A helical minibinder for a Pseudomonas core-binding domain

The starting design is a 64-residue minibinder that lays its first and third helices against a core-binding (CB) domain-containing protein from Pseudomonas. All structures and binding effects described here are model predictions, not experimental findings.

Target sequence: MDKADRYLKAGTRENTRKSYRAAIEHFEMTWGGYLPTTGDGIVRYLTEYADKHAISTLKQRLAALAQWHITQGFPDPTKTPNVRQMIKGIRVVHPAQVKQAAPL

Starting binder sequence: SLYGKDPKKLSNKELKQLMFEFMVENGDEVDPDYAKEVGKVLKERGDDFPMRSFYRFLKKQKSK

Backbone model:
């Protein structure tokens, strides 16, 4: 039903937007980063939180930061080699954070 | 390069690019009075660009 689908999709989009706003606030205000940022800025952010949050949480925050940059017309800093290597390193050092997704 | 051009003659896209260069590429080498003027022009055009980080950047440069 198109009407019900519209309301269900709107609620899902609002939850995503709320999550992205929280991620931007965490980077900019809680951590004190500057936006726009660079790959090096992203790596410094990940370094601070690598042992404090699950990798899935960190990747969600990077998605929010990427969308913020693209929406504002800046280069996406999350698509740099050093950010990719940092994510890889976090998985190696903290494998329990991604190794055992709870069975459904 | 856009640096040194009159901010009032630049488009909003060009002003954002210049702001990116200030904050990301050349931060400590930027004339703070010129950077402040770029920010003033961009704000006056009402582009709803979030200026929070730029104002914090200007404060770090000890805007005079």
């Amino acid at each position: 039903m198109d009407k019900a689908d519209r309301y269900l999709k709107a609620g899902t989009r609002e939850n995503t937007r709320k999550s992205y706003r929280a991620a931007i606030e965490h980077f900019e205000m809680t951590w004190g980063g500057y936006l726009p940022t660079t790959g090096d800025g992203i790596v410094r952010y990940l370094t601070e939180y690598a042992d404090k949050h699950a990798i899935s949480t960190l990747k969600q925050r990077l998605a929010a930061l990427a969308q913020w940059h693209i929406t504002q017309g800046f280069p996406d800093p999350t698509k740099t080699p050093n950010v990719r290597q940092m994510i890889k390193g976090i998985r190696v050092v903290h494998p329990a954070q991604v190794k055992q997704a709870a069975p459904l | 390069s856009l640096y040194g051009k009159d901010p009032k003659k630049l488009s909003n896209k060009e002003l954002k690019q210049l702001m990116f260069e200030f904050m990301v590429e050349n931060g400590d080498e930027v004339d703070p009075d010129y950077a402040k003027e770029v920010g003033k022009v961009l704000k006056e055009r009402g582009d709803d660009f979030p200026m929070r980080s730029f104002y914090r950047f200007l404060k770090k440069q000890k805007s005079k």

Binder helix 1 covers a largely nonpolar patch of loops: Lys16, Met19 and Phe20 meet target Phe74, while Phe20, Met23 and Val24 gather around target Pro36. On helix 3, Phe49 and Pro50 rest against target Trp68, and Arg52, Ser53 and Arg56 form a polar network around target Glu28. Each candidate is built from the best design so far, the incumbent, and compared with it. Residues belong to the binder unless assigned to the target.

The predicted affinity of candidate 1, with Arg52Phe, Ser53His and Phe57Tyr on helix 3, comes out far behind the starting design. Arg52 normally forms salt bridges with target Glu25 and Glu28, Ser53 hydrogen-bonds to target Glu28 and Leu35, and Phe57 grazes target Tyr34. The variant cannot be placed reliably, so lost charge pairing and crowding are only plausible causes.

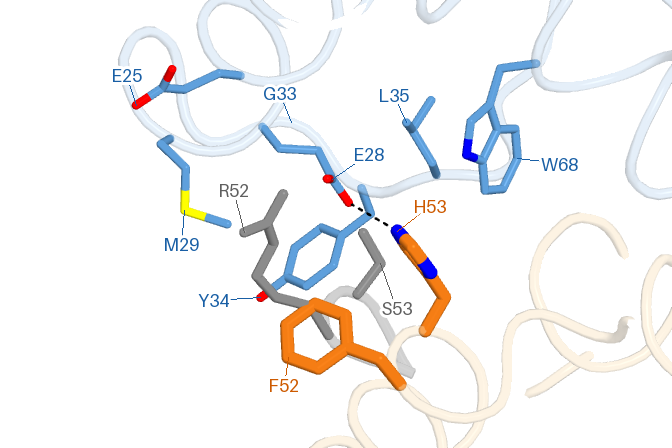
Ser53His and Arg52Phe near target Glu25, Glu28 and Leu35, with old side chains gray, new ones orange and target residues blue. Only one of the repeated predictions is pictured each time, with dashes for its possible hydrogen bonds; the text follows the consensus of the predictions, so the two can differ.

With Asp31Ser, candidate 2 is predicted to grip the target better and becomes the incumbent. Neither side chain at this loop position keeps contact with the target. Elsewhere, Lys16 gains a hydrogen bond to the backbone of target Gln72, and Pro50 gains packing against target Gln72 and Phe74, suggesting an indirect effect on how the binder sits.

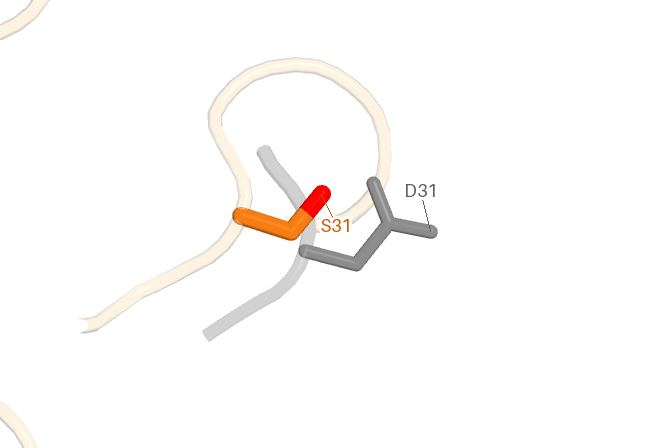
Asp31Ser, with no target residue close enough to draw.

Candidate 3, combining Phe20Ile, Val24Met and Ser53Tyr, rates as a heavy loser for predicted binding. In the incumbent, Phe20 and Val24 share target Pro36, while Ser53 tucks against target Tyr34 and Leu35. Tyrosine may be too large for the serine's place, but no dependable pose emerges and the swaps cannot be separated.

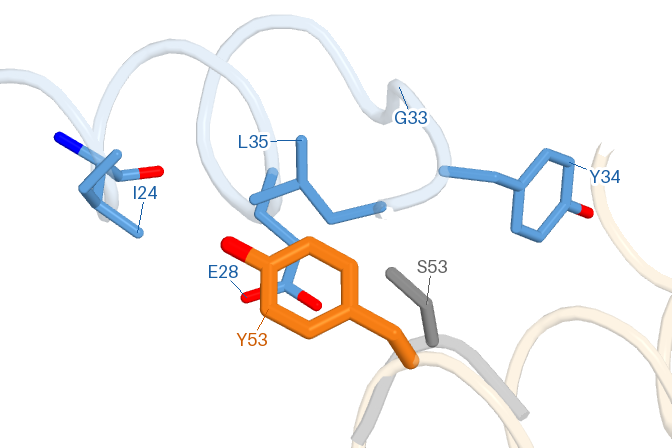
Ser53Tyr laid onto the earlier design's pose, near target Glu28, Tyr34 and Leu35.

With Phe20Leu, Arg52Tyr and Phe57Met in place, candidate 4 is expected to underperform the incumbent badly. It gives up the aromatic rings lying against target Phe74 and Tyr34, along with the positive charge facing target Glu25 and Glu28. Any of these losses could matter, and the new contacts are too uncertain to describe.

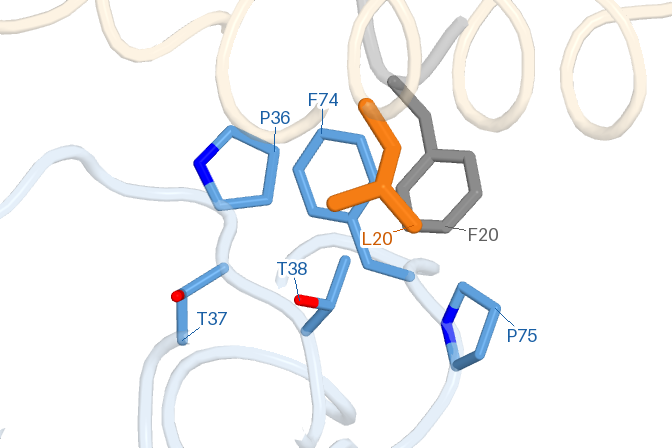
Phe20Leu near target Pro36, Phe74 and Pro75.

The computed affinity of candidate 5, Gln61Leu, comes out ahead, and the swap is carried forward alongside Asp31Ser. The position lies near the end of helix 3, without lasting target contact before or after. Leucine may favor the helix, but the contacts do not explain the gain.

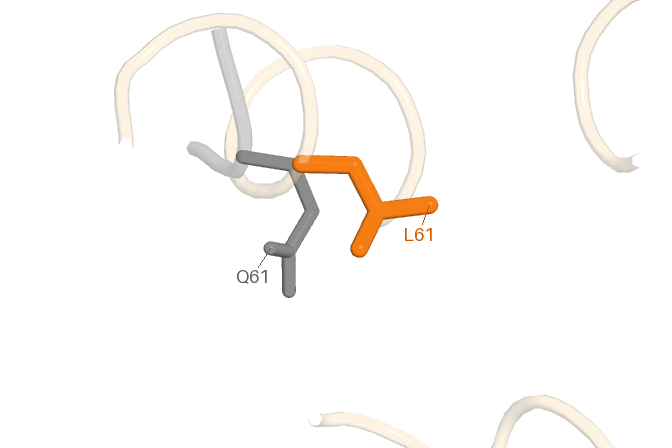
Gln61Leu, with no target residue within drawing range.

With Phe20Gln, Arg52Phe and Arg56Ile, candidate 6 has a far weaker modelled grip. Phe52 still touches target Glu28 and Met29 but forms no salt bridge, and Ile56 loses the arginine's hydrogen bonds to the target backbone at Glu28, Gly32 and Gly33. The pose shifts, and Val24 leaves target Pro36 and Thr38. Gln20 bonds to the backbone of target Thr37 and Pro75, and binder Glu25 pairs with target Arg44, but these additions apparently fail to compensate.

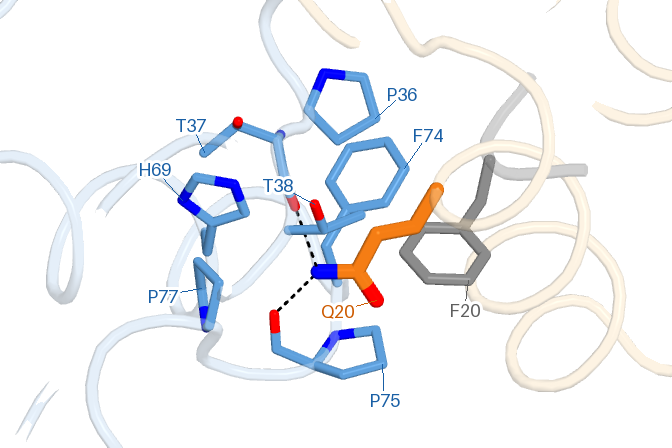
Phe20Gln near target Pro36, Thr37, Phe74 and Pro75.

Candidate 7, Phe49Ala, counts as a large loss for predicted binding. In this incumbent Phe49 no longer holds a steady target contact, whereas the alanine touches target Gln72. However, Val24 loses target Pro36 and Pro50 loses target Trp68, so the ring may support the surrounding packing.

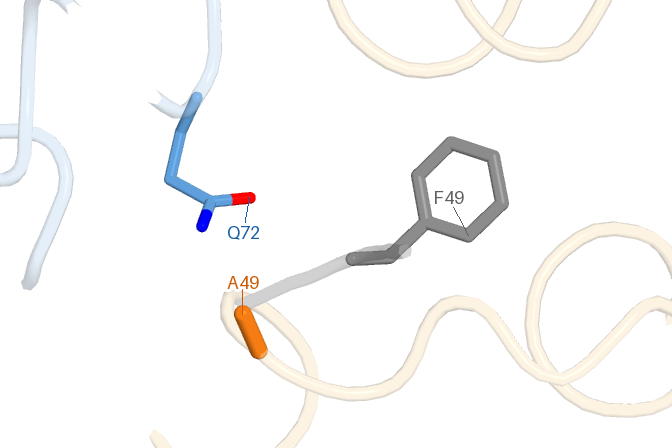
Phe49Ala beside target Gln72, with the old binder laid onto the new pose.

With Val24Leu, Asp48Glu and Pro50Val in place, candidate 8 falls far short of the incumbent in the predictions. Val24 spans target Pro36, Thr37 and Thr38, but leucine only brushes the last of these. On helix 3, Glu48 loses a marginal contact with target Gln72, which Val50 also leaves. Phe20 trades target Pro75 for Thr37 and Thr38, suggesting a broader rearrangement that cannot be assigned to one swap.

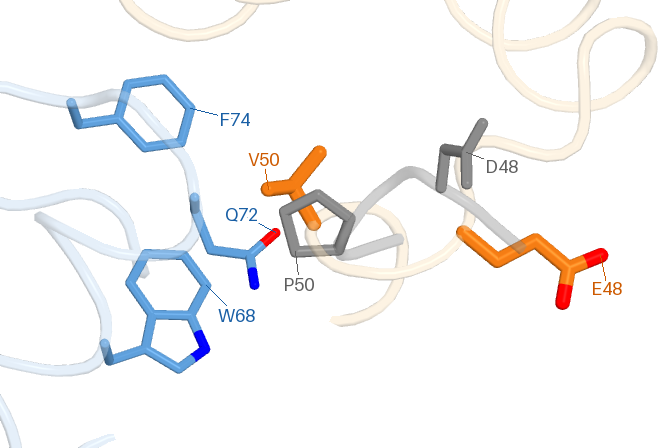
Pro50Val and Asp48Glu near target Trp68, Gln72 and Phe74.

The predicted affinity of candidate 9, Pro50Ile, comes out far behind. Isoleucine keeps the proline's contacts with target Trp68 and Gln72 but not Phe74. Helix 1 also loses a hydrogen bond from Lys16 to target Gln72 and some packing on target Pro36 and Pro75. In this background, the compact proline may help both helices settle together.

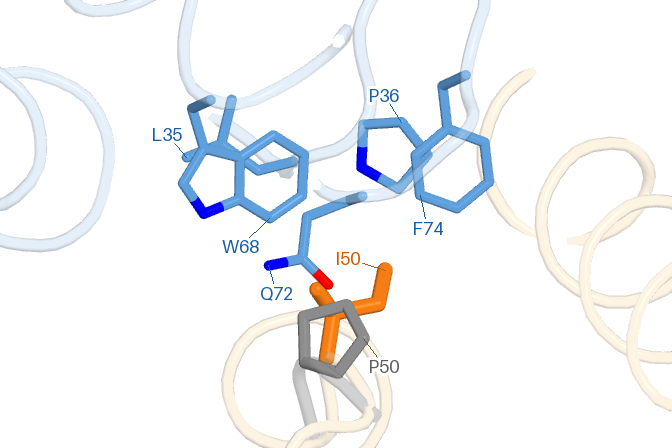
Pro50Ile near target Pro36, Trp68, Gln72 and Phe74.

With Val24Gly, Pro50Ile and Arg56Lys, candidate 10 is expected to grip the target far worse. Glycine removes the side chain covering target Pro36 through Thr38, and lysine has fewer hydrogen-bond donors than arginine to offer the target backbone. These changes may compound the loss of the proline, although the bound arrangement is unresolved.

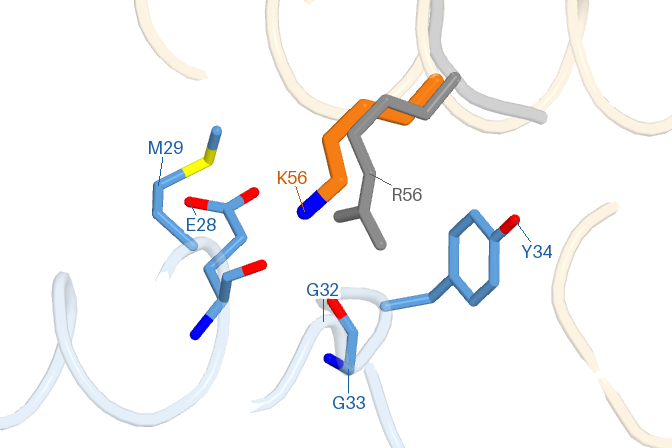
Arg56Lys laid onto the earlier design's pose, near target Glu28, Gly32 and Gly33.

Candidate 11, Arg56Tyr, is a heavy loser for computed binding. Arginine's flat, branched tip can donate hydrogen bonds to the backbone carbonyls of target Glu28, Gly32 and Gly33 while the side chain lies against target Tyr34. Tyrosine probably cannot reproduce that arrangement, and the variant yields no trustworthy pose.

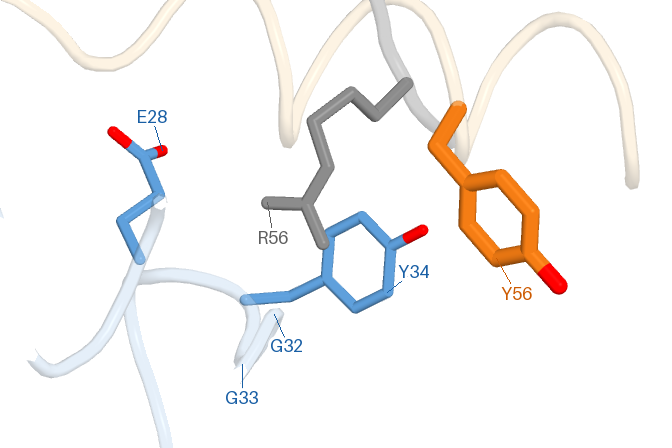
Arg56Tyr near target Glu28, Gly32, Gly33 and Tyr34.

With Arg52Lys in place, candidate 12 is predicted to underperform the incumbent. Lysine still rests on target Glu28, but the salt bridges to target Glu25 and Glu28 and the packing on target Met29 disappear. Positive charge alone seems insufficient without arginine's reach and shape.

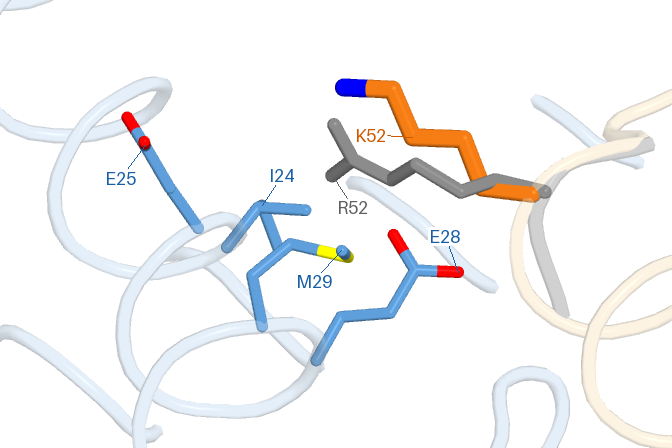
Arg52Lys near target Glu25, Glu28 and Met29.

The modelled affinity of candidate 13, with Phe20Met, Ser53Asn and Arg56Leu, comes out far behind. Leucine cannot replace the arginine's bonds to the target backbone, asparagine adds bulk beside target Glu28, and methionine removes the ring next to target Phe74. With the binder's placement uncertain, their separate contributions remain unknown.

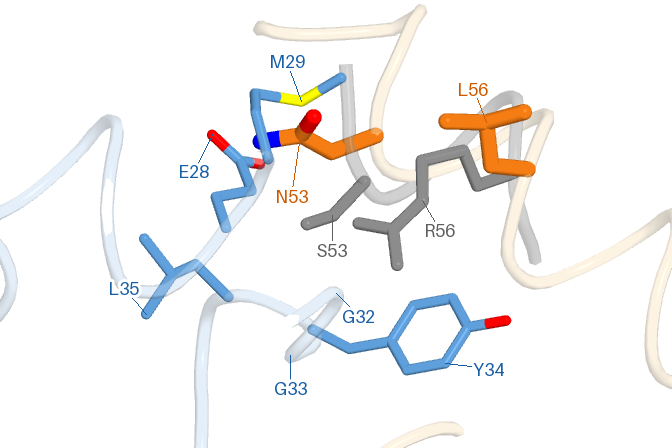
Ser53Asn and Arg56Leu laid onto the earlier design's pose, near target Glu28, Gly33, Tyr34 and Leu35.

With Pro50Gln, candidate 14 has a far poorer predicted grip. Glutamine retains target Trp68 and Phe74 but loses target Gln72. Farther away, Val24 leaves target Pro36 and Arg52 loses its salt bridge to target Glu25. As with isoleucine, the disturbance appears to spread across the interface.

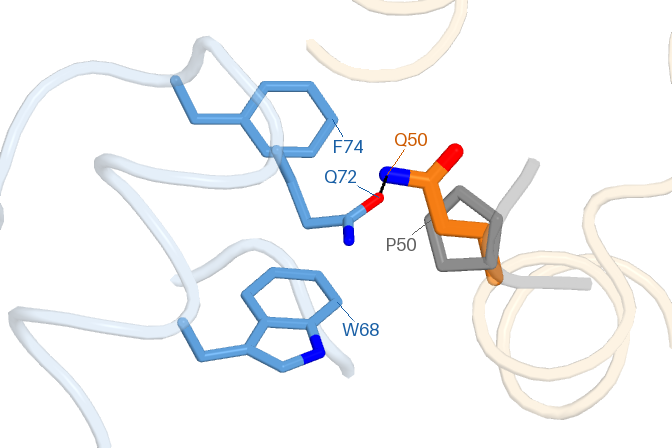
Pro50Gln near target Trp68, Gln72 and Phe74.

Candidate 15, combining Val24His, Phe49Ala and Pro50Ile, is a winner for predicted binding, and all three swaps join the incumbent. His24 keeps the valine's contact with target Thr38, reaches target Tyr34 and hydrogen-bonds to the backbone of target Pro36. Ala49 touches target Gln72, while Ile50 leaves the patch around target Trp68 for target Pro36. Phe20 exchanges target Phe74 and Pro75 for Thr38, and Lys16 loses a hydrogen bond to target Gln72. Phe49Ala and Pro50Ile each do far worse alone, so the swaps appear to depend on one another, perhaps by regrouping around target Pro36. Val24His is not tested alone and cannot take sole credit.

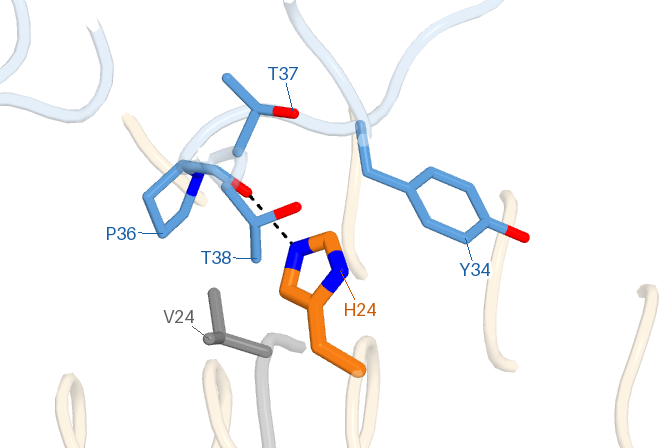
Val24His near target Tyr34, Pro36, Thr37 and Thr38.

With Phe20Ala in place, candidate 16 underperforms the new incumbent in the predictions. Alanine still touches target Pro36 but no longer reaches target Thr38, suggesting that the larger side chain usefully covers this loop.

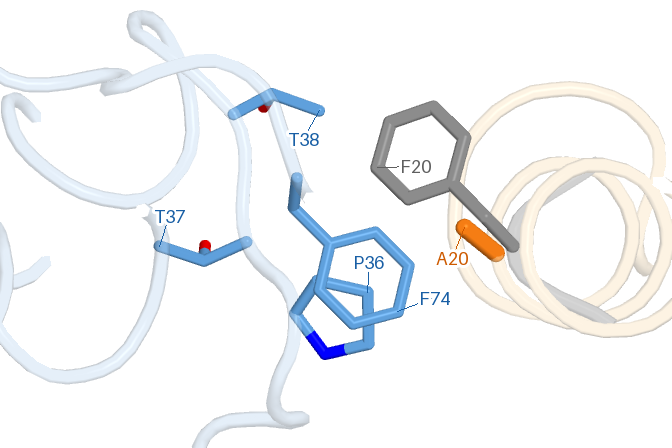
Phe20Ala near target Pro36, Thr38 and Phe74.

The expected affinity of candidate 17, Arg56His, comes out far behind. The shorter histidine merely skims target Tyr34 and makes none of the arginine's hydrogen bonds to the target backbone. Arg52 also loses its salt bridge to target Glu25, so Arg56 may steady the neighboring helical turn against the target.

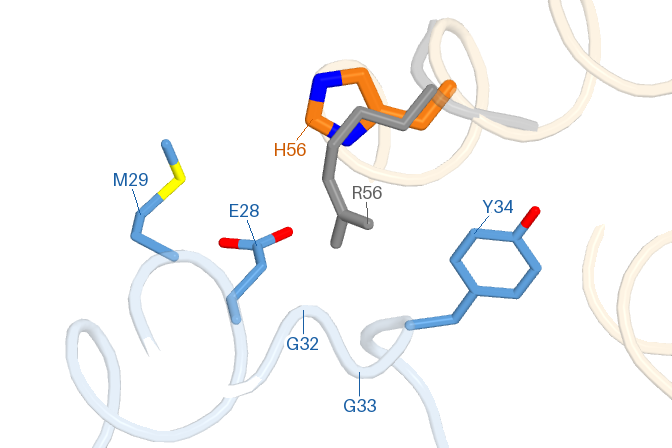
Arg56His near target Glu28, Gly32, Gly33 and Tyr34.

With Asp33Glu, candidate 18 is predicted to grip the target about the same, and the incumbent stays. This helix 2 position keeps its negative charge and has no persistent target contact in either form, consistent with a neutral result.

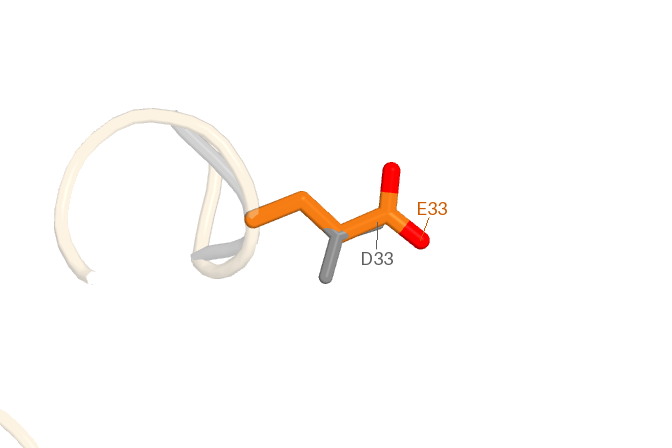
Asp33Glu, with no target residue near enough to show.

The best design overall is candidate 15, which carries Val24His, Asp31Ser, Phe49Ala, Pro50Ile and Gln61Leu. It is predicted to bind far better than the starting design, and its interface is modelled with confidence.

Final binder sequence: SLYGKDPKKLSNKELKQLMFEFMHENGDEVSPDYAKEVGKVLKERGDDAIMRSFYRFLKKLKSK

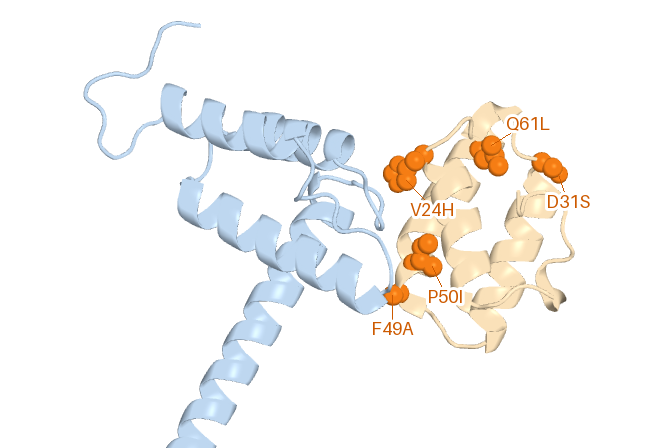
The whole final complex, with the target pale blue, the binder pale orange and side chains that differ from the start as orange spheres.

The predictions favor a polar anchor on helix 3: arginine at 52 to pair with target Glu25 and Glu28, and arginine at 56 to bond to the target backbone at Glu28, Gly32 and Gly33. Between them, a small hydrogen-bonding serine appears to suit position 53, although it is replaced only alongside other swaps. Lysine at 52 lowers predicted affinity, and tyrosine or histidine at 56 lowers it greatly.

Beside that anchor, the predictions favor covering the target loop from Tyr34 to Thr38 with nonpolar Phe20, Met23, Ile50 and Phe57, plus a histidine at 24 that both packs and hydrogen-bonds. Ala49 meets target Gln72, while Lys16 bonds to that residue's backbone and rests on target Phe74. Ser31 and Leu61 help without steady target contact. The changes to avoid are replacing either anchoring arginine, shrinking Phe20 to alanine, and introducing Ala49 or Ile50 alone, since these are favored only as a set with His24.